# Mutating a minibinder against a sulfatase-modifying factor enzyme-like domain-containing protein

The target is a sulfatase-modifying factor enzyme-like domain-containing protein.

Target sequence: MALLPGGTFLMGTEDADGFPADGEGPVREVTVAAFRIDVHAVTNERFARFVRETGHVTEAERFGWSYVFAGFLPAALRRGAPRPEGTPWWCGVEGASWRAPEGPGSEVGERSRHPVVHVSWNDAVAYCRWAGARLPTEAEWEYAARGGLVGRRYPWGDELTPGGVHRCNIWQGRFPVKNTAEDGYRGTAPVDAFEPNGFGLYNVAGNVWEWCADWWSTDHADRPRADPGGPATGIAKVMRGGSYLCHQSYCNRYRVAARTSNTPDSSTGNLGFRTVRDT

Starting binder: MKTVQIGGYKVIIKLRPLDDKSTEKNKWYNADVEIIRPDGKRYKFKIHVNAKVIEGGRIDRFKFLVIDPPSEFIKQVPTINKVFEILKQEI

Co-folded model of the target and the binder:
Amino acid sequence: MALLPGGTFLMGTEDADGFPADGEGPVREVTVAAFRIDVHAVTNERFARFVRETGHVTEAERFGWSYVFAGFLPAALRRGAPRPEGTPWWCGVEGASWRAPEGPGSEVGERSRHPVVHVSWNDAVAYCRWAGARLPTEAEWEYAARGGLVGRRYPWGDELTPGGVHRCNIWQGRFPVKNTAEDGYRGTAPVDAFEPNGFGLYNVAGNVWEWCADWWSTDHADRPRADPGGPATGIAKVMRGGSYLCHQSYCNRYRVAARTSNTPDSSTGNLGFRTVRDT
Amino acid sequence: MKTVQIGGYKVIIKLRPLDDKSTEKNKWYNADVEIIRPDGKRYKFKIHVNAKVIEGGRIDRFKFLVIDPPSEFIKQVPTINKVFEILKQEI
Repeated sequence: MALLPGGTFLMGTEDADGFPADGEGPVREVTVAAFRIDVHAVTNERFARFVRETGHVTEAERFGWSYVFAGFLPAALRRGAPRPEGTPWWCGVEGASWRAPEGPGSEVGERSRHPVVHVSWNDAVAYCRWAGARLPTEAEWEYAARGGLVGRRYPWGDELTPGGVHRCNIWQGRFPVKNTAEDGYRGTAPVDAFEPNGFGLYNVAGNVWEWCADWWSTDHADRPRADPGGPATGIAKVMRGGSYLCHQSYCNRYRVAARTSNTPDSSTGNLGFRTVRDT
Repeated sequence: MKTVQIGGYKVIIKLRPLDDKSTEKNKWYNADVEIIRPDGKRYKFKIHVNAKVIEGGRIDRFKFLVIDPPSEFIKQVPTINKVFEILKQEI
């Protein structure tokens, strides 16, 4: 874990290429207390230890299915699988879980140092209780991801590929049909791939979406400016960072201020988490 | 199609089974939902519904994915929870 001093930072964006309907704006001063944060997303190896020690059964395992990217599946599975309207590249796959990320027959043996996926917000909270940790607030996550930079588009600056160098795991090519994998990855990458940000954090942009503690809201006017925790109630939890499926054509959400949400019992093959501790 | 009053809100729900996507263990539905506030403002959205079926045909649990909810949606949380309960009863 890295110890971060906290302080006041400028949260949010008014970027013309952003998504105002997602509540990325306005730019606002927010203060966070000092905290410790994982420099890596929680790995399959660490999650496996949690499961072994506690007997935890994930929500994906209790439902018996999870959403898998269609491009990882044979055509027959794609045709028969339920798909959300509006995000048809997700297939509900029976038997998909953190142990079998593409469904029956897949495994994580070669992915021990990759982010755990197919974990719900509730699964992440259960892991945190076992680890003596918690999920970051959205403000803590954004403070950490900005890495000491002010008003920059990405954790490292304003250029996606500075000097022609890929800095994060996202989609290159024509989504969702062709991934040219110019950054080196078609799915998850190891948690220590690419250079870290100014606070030593890896893959806060791209790779996997990361759960935050907050309920989702697009209205920030009534939030406290010191240690904000989001609204008291909601139907979906905040997710930050983007994933290996993000592409500028539909999901320019690997920018540091970008945000989305999912219900706390939902899971996908591109969604994991990292933890924080109070000082 | 069901129309209910939930507090001061009028709620219109159309539930449609997705039999071609369902299995013995997982039943899938689409729900079209419209919420009408007392001031006449309307919210329309869809819910993709999964019902986990266990032995004996009983439903063990539901999962609700709300698709493209309106930006003001968080203020409707008590109404939406009642929509979920109505959907559970109709399924």

Nothing here has been made or tested; the structures and binding effects are all predictions.

## S71N

The first mutant changes S71, in the binder's first helix, which only grazes target A21 and T218. Carrying S71N, the binder forms a predicted interaction about as strong as that of the starting design. The slightly longer polar side chain still only grazes target T218, and binder F73 loses its contact with target I235. The starting design remains the template, meaning the best design so far.

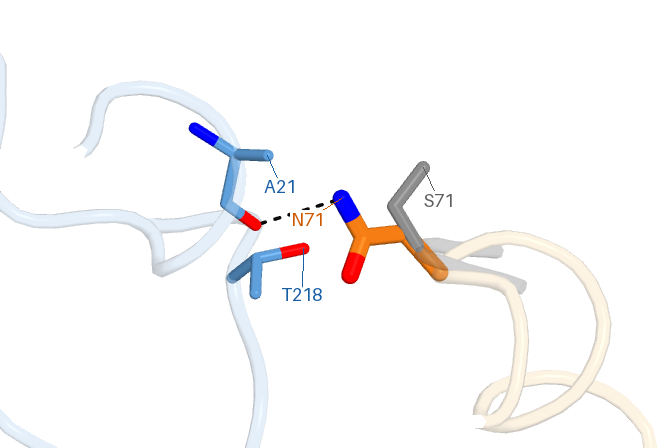
S71N near target A21 and T218, with the old side chain in gray, the new one in orange and target residues in blue. These views use one predicted model apiece and draw its polar contacts as dashes; the text follows the consensus of the predictions, so the two can differ.

## V77T

Binder V77, in the second helix, rests against target G234 and I235. The way I see it, V77T is a non-event for predicted binding. Threonine keeps the same contacts, probably because it shares valine's branched shape. The template keeps valine.

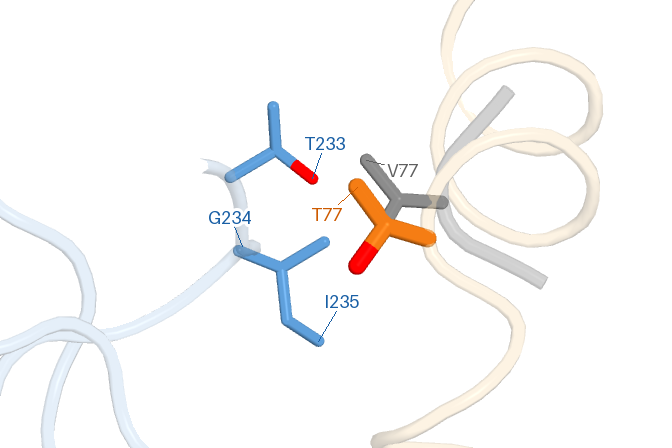
V77T beside target T233, G234 and I235.

## K63F

Binder K63, on strand 5, lies against target F63, W65 and D265 and hydrogen-bonds to the D265 backbone. Once K63F is introduced, the modelled interaction strengthens greatly.

The ring gives up the hydrogen bond but keeps those neighbors and adds target Y67 and S266, while binder L65 loses touch with Y67. This patch is rich in aromatic residues, so a broad nonpolar ring likely fills it better than a flexible, charged lysine. This mutant becomes the template.

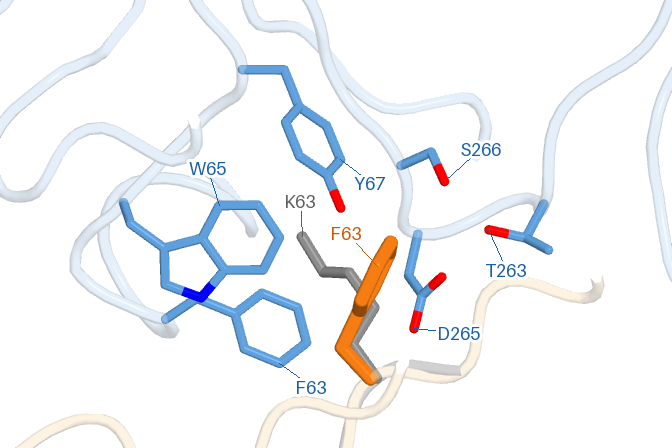
K63F among target F63, W65, Y67, T263, D265 and S266.

## K46I

On strand 4, binder K46 leans on target E85 and forms a salt bridge with it. After K46I, the binder is expected to hold on about as tightly as the template does. Isoleucine still touches E85 but cannot pair with its charge, which suggests that the salt bridge adds little, as is common where water competes for the charges. The template is unchanged.

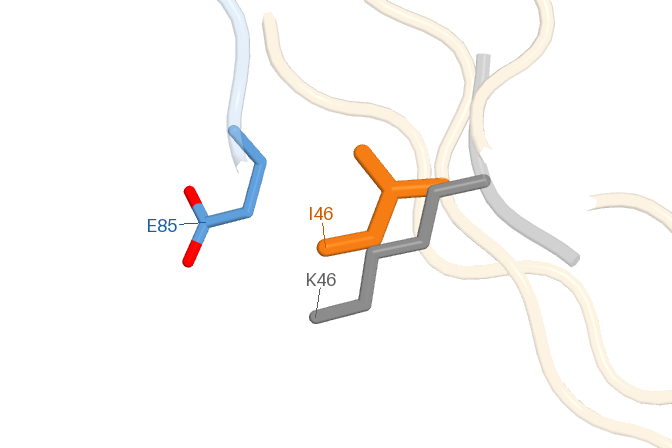
K46I next to target E85.

## K52I

Binder K52, also on strand 4, lies along target F63 and hydrogen-bonds to its backbone. K52I seems to diminish predicted affinity sharply.

Isoleucine keeps the contact with target F63, but its side chain cannot donate a hydrogen bond, and that is the likely cost. A new salt bridge from binder R61 to target E59 and renewed contact between binder L65 and target Y67 do not compensate. K52 stays.

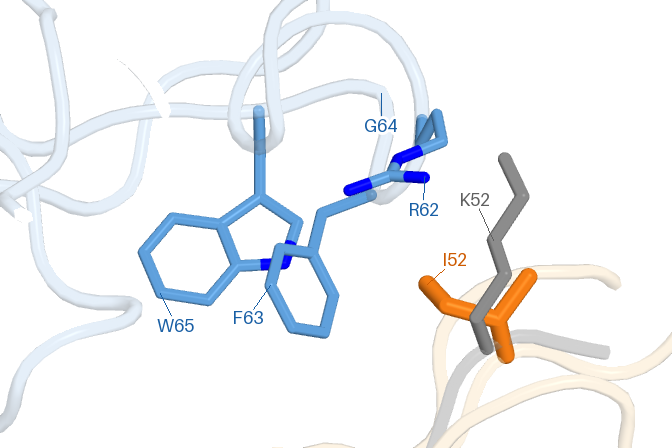
K52I with target R62, F63, G64 and W65.

## K52E, F63L and F73N

This mutant replaces binder K52, with its bond to the target F63 backbone, binder F63 in the aromatic patch, and binder F73, which meets target I235 from the first helix. With K52E, F63L and F73N in place, the binder is predicted to underperform the template by a wide margin.

The binder shifts on the target. Its E52 only brushes target R62 and F63, its L63 does not reach target Y67 or S266, and its N73 has no lasting contact. Binder D32 also ends up near the like charge of target E85. Losing the lysine's hydrogen bond plausibly contributes, but the effects cannot be separated, and none of the mutations is kept.

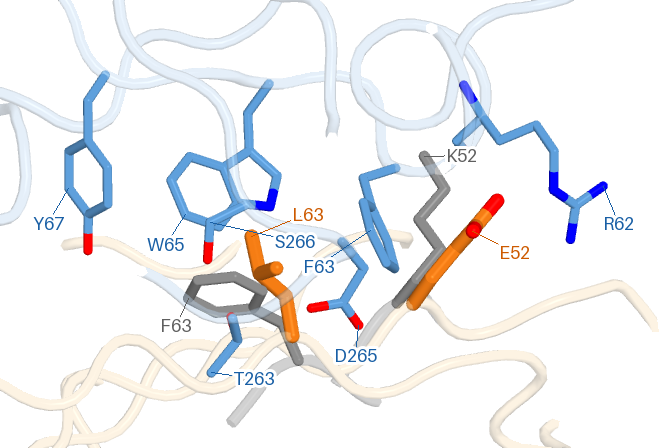
F63L and K52E with target R62, F63, W65, Y67, T263, D265 and S266.

## D20F

Binder D20 sits in a loop and just skims target G80. Carrying D20F, the binder forms a modelled interaction that roughly matches the template's. The ring also just skims G80, so it apparently finds little surface to bury. Elsewhere, binder E72 gains hydrogen bonds to target S217 and T218, while binder V77 leaves target G234 and I235. The mutation is not carried forward.

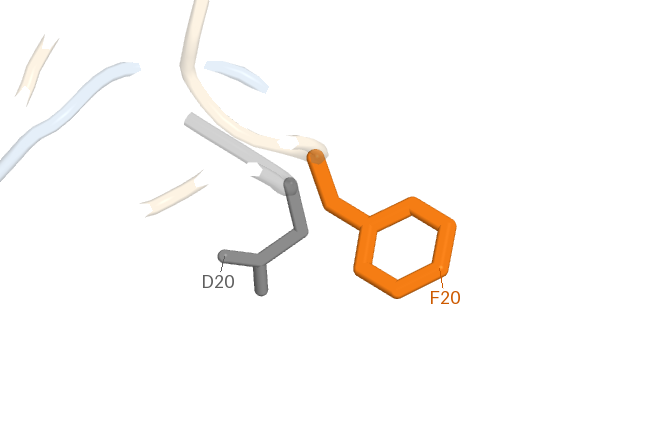
D20F, with no target residue close enough to be drawn.

## K52Y, R61N and F73Y

Binder K52 and F73, which contact target F63 and I235 respectively, now change along with binder R61. That strand 5 arginine touches target F63 and the similarly charged target R62. As I read the prediction, K52Y with R61N and F73Y is a large loss for binding.

Binder Y52 and N61 still touch target F63, and binder Y73 still meets target I235. However, the backbone hydrogen bond from position 52 is gone again, and binder F63 loses contact with target F63. Any relief of charge repulsion appears to be outweighed, though no single mutation can be blamed. The template stands.

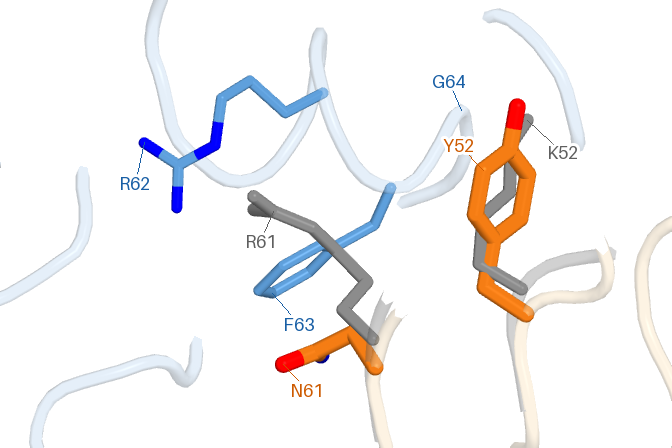
K52Y and R61N beside target R62, F63 and G64.

## V66L

Binder V66, on strand 5, has no consistent contact with the target. Once V66L is introduced, the computed interaction strengthens. The longer leucine just reaches target I235. It may add a little hydrophobic contact or settle the binder's own packing, but so light a touch does not fully explain the gain. V66L joins K63F in the template.

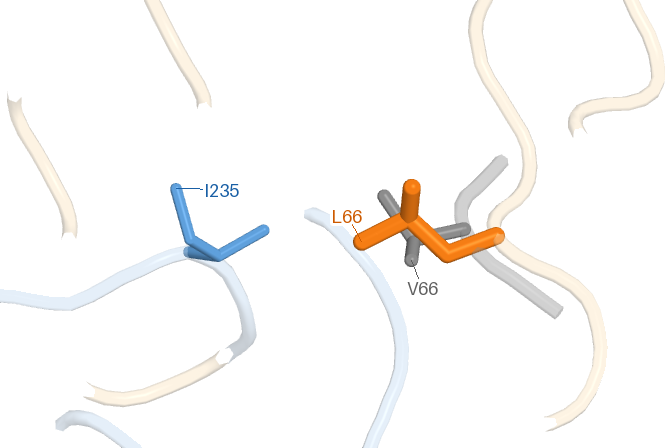
V66L near target I235.

## R61Y, F62M and F63Y

These binder positions run consecutively along strand 5: R61 contacts target R62 and F63, F62 grazes target F63 and D265, and binder F63 fills the aromatic patch. After R61Y, F62M and F63Y, the binder is predicted to hold on far more loosely than the template does.

The mutant cannot be placed reliably on the target, so there are no new contacts to interpret. Remodelling this stretch may spoil the fit to the aromatic patch, but which mutation matters is unknown. All are dropped.

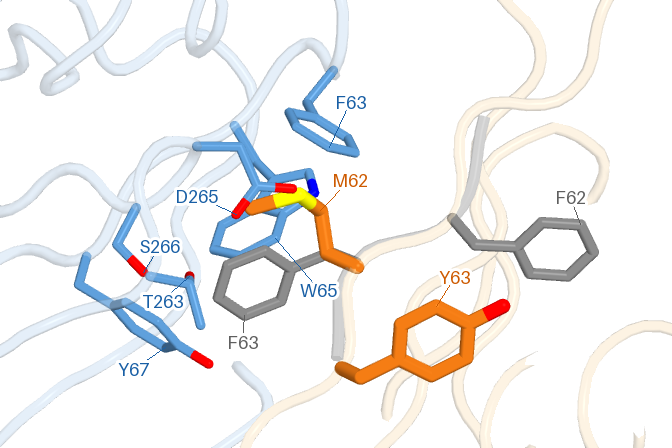
F63Y and F62M laid onto the earlier design's pose, with target F63, W65, Y67, T263, D265 and S266.

## F62Y

Here binder F62, with its light touch on target F63 and D265, changes alone. F62Y seems to leave predicted affinity intact. Tyrosine makes the same faint contacts, suggesting that its hydroxyl has little to do at the interface. A salt bridge appears between binder K75 and target D219 without evident benefit, and the template keeps F62.

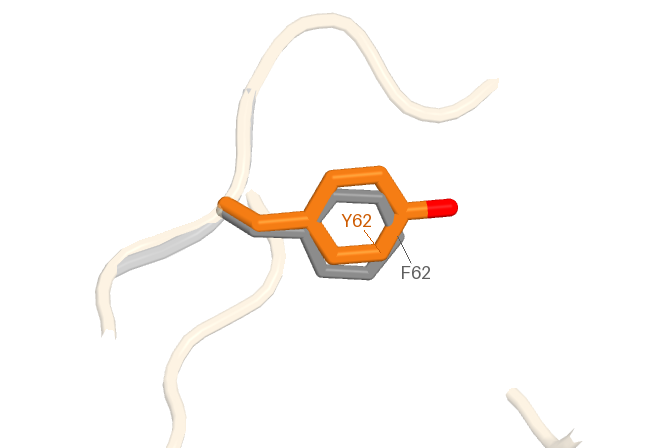
F62Y, with no target residue near enough to show.

## N26R

Binder N26, on strand 3, hydrogen-bonds to target E94. With N26R in place, the binder falls far short of the template in predicted binding.

Locally the arginine looks attractive: it forms a salt bridge with target E94, touches target G64 and hydrogen-bonds to the target F63 backbone. But binder K52 loses its own bond to that backbone, and binder T23 loses its hold on E94. My inference is that the long side chain takes over partners that were already well served. N26 stays.

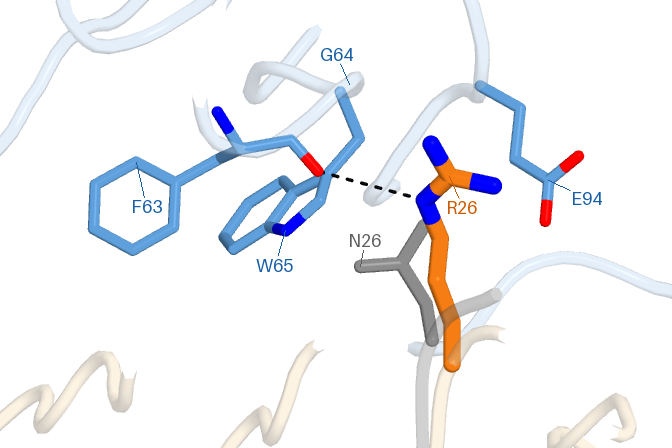
N26R with target F63, G64, W65 and E94.

## I67Y

Binder I67, on strand 5, makes only glancing contact with target P84. Carrying I67Y, the binder forms a weaker predicted interaction than the template does. Yet tyrosine sits against target P84 and E85 and hydrogen-bonds to the E85 backbone, so the contacts do not explain the loss. The template keeps isoleucine.

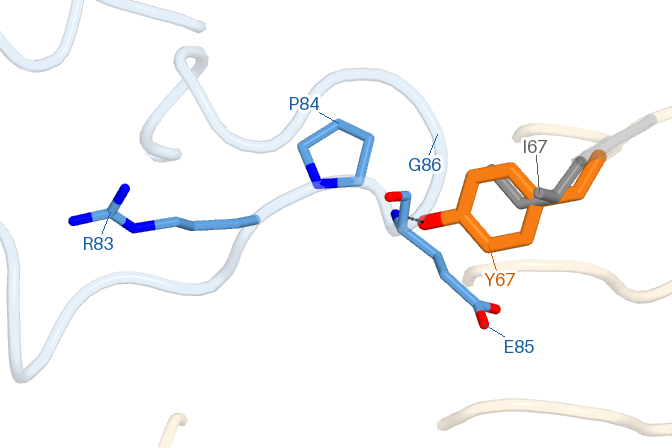
I67Y alongside target R83, P84, E85 and G86.

## S71N, F73I and I74M

These positions all lie in the binder's first helix. In the current template, S71 and F73 have no persistent target contact, and I74 only brushes target I235. The way I see it, S71N with F73I and I74M is a gain for predicted binding.

Binder N71 hydrogen-bonds to the target A21 backbone and rests on target T218, binder M74 settles against target I235, and binder I73 stays unengaged. Binder L65 and I67 also gain contact with target Y67 and P84, respectively. The helix may simply seat better. S71N alone is neutral in the starting design and the other mutations are never isolated, so the credit goes to the set, which is kept.

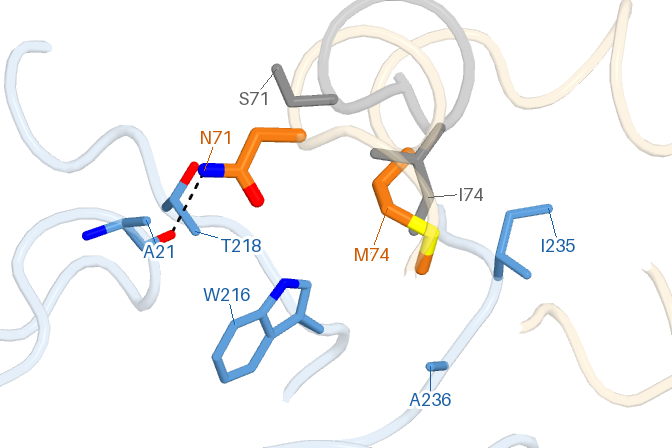
I74M and S71N with target A21, W216, T218, I235 and A236.

## The final design and what this target wants

The best design carries K63F, V66L, S71N, F73I and I74M. It is predicted to bind far better than the starting binder, with a confidently modelled interface.

Final binder: MKTVQIGGYKVIIKLRPLDDKSTEKNKWYNADVEIIRPDGKRYKFKIHVNAKVIEGGRIDRFFFLLIDPPNEIMKQVPTINKVFEILKQEI

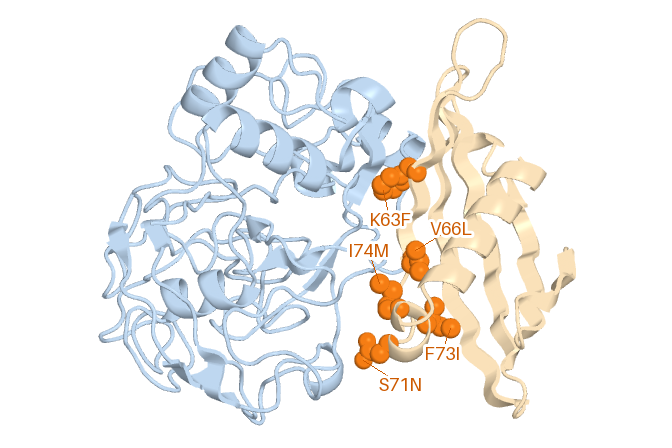
The whole final complex, with the target in pale blue, the binder in pale orange and side chains that differ from the start as orange spheres.

Above all, the predictions favor phenylalanine at binder position 63, facing target F63, W65 and Y67. They also favor lysine at binder position 52, donating a hydrogen bond to the target F63 backbone. Every mutant seen to lose that bond fares far worse, even when the lysine itself remains. Near target E94, they prefer the compact, polar binder N26, alongside T23, to a long arginine. Binder W28, H48 and N50 contact the region around target W65, Y67 and P82, but are never varied.

Toward target I235, the predictions favor leucine at binder position 66 and, as a set, N71, I73 and M74, which offer nonpolar side chains to I235 and an amide to the target A21 backbone. Binder positions 20, 46, 62 and 77 tolerate the single mutations tried without benefiting.

The predictions argue against replacing binder K52, rewriting positions 61 to 63 together, or putting arginine at 26 or tyrosine at 67. Those last mutations each give the new side chain more contacts and still lose predicted affinity, so judge a mutation by what happens to the whole interface.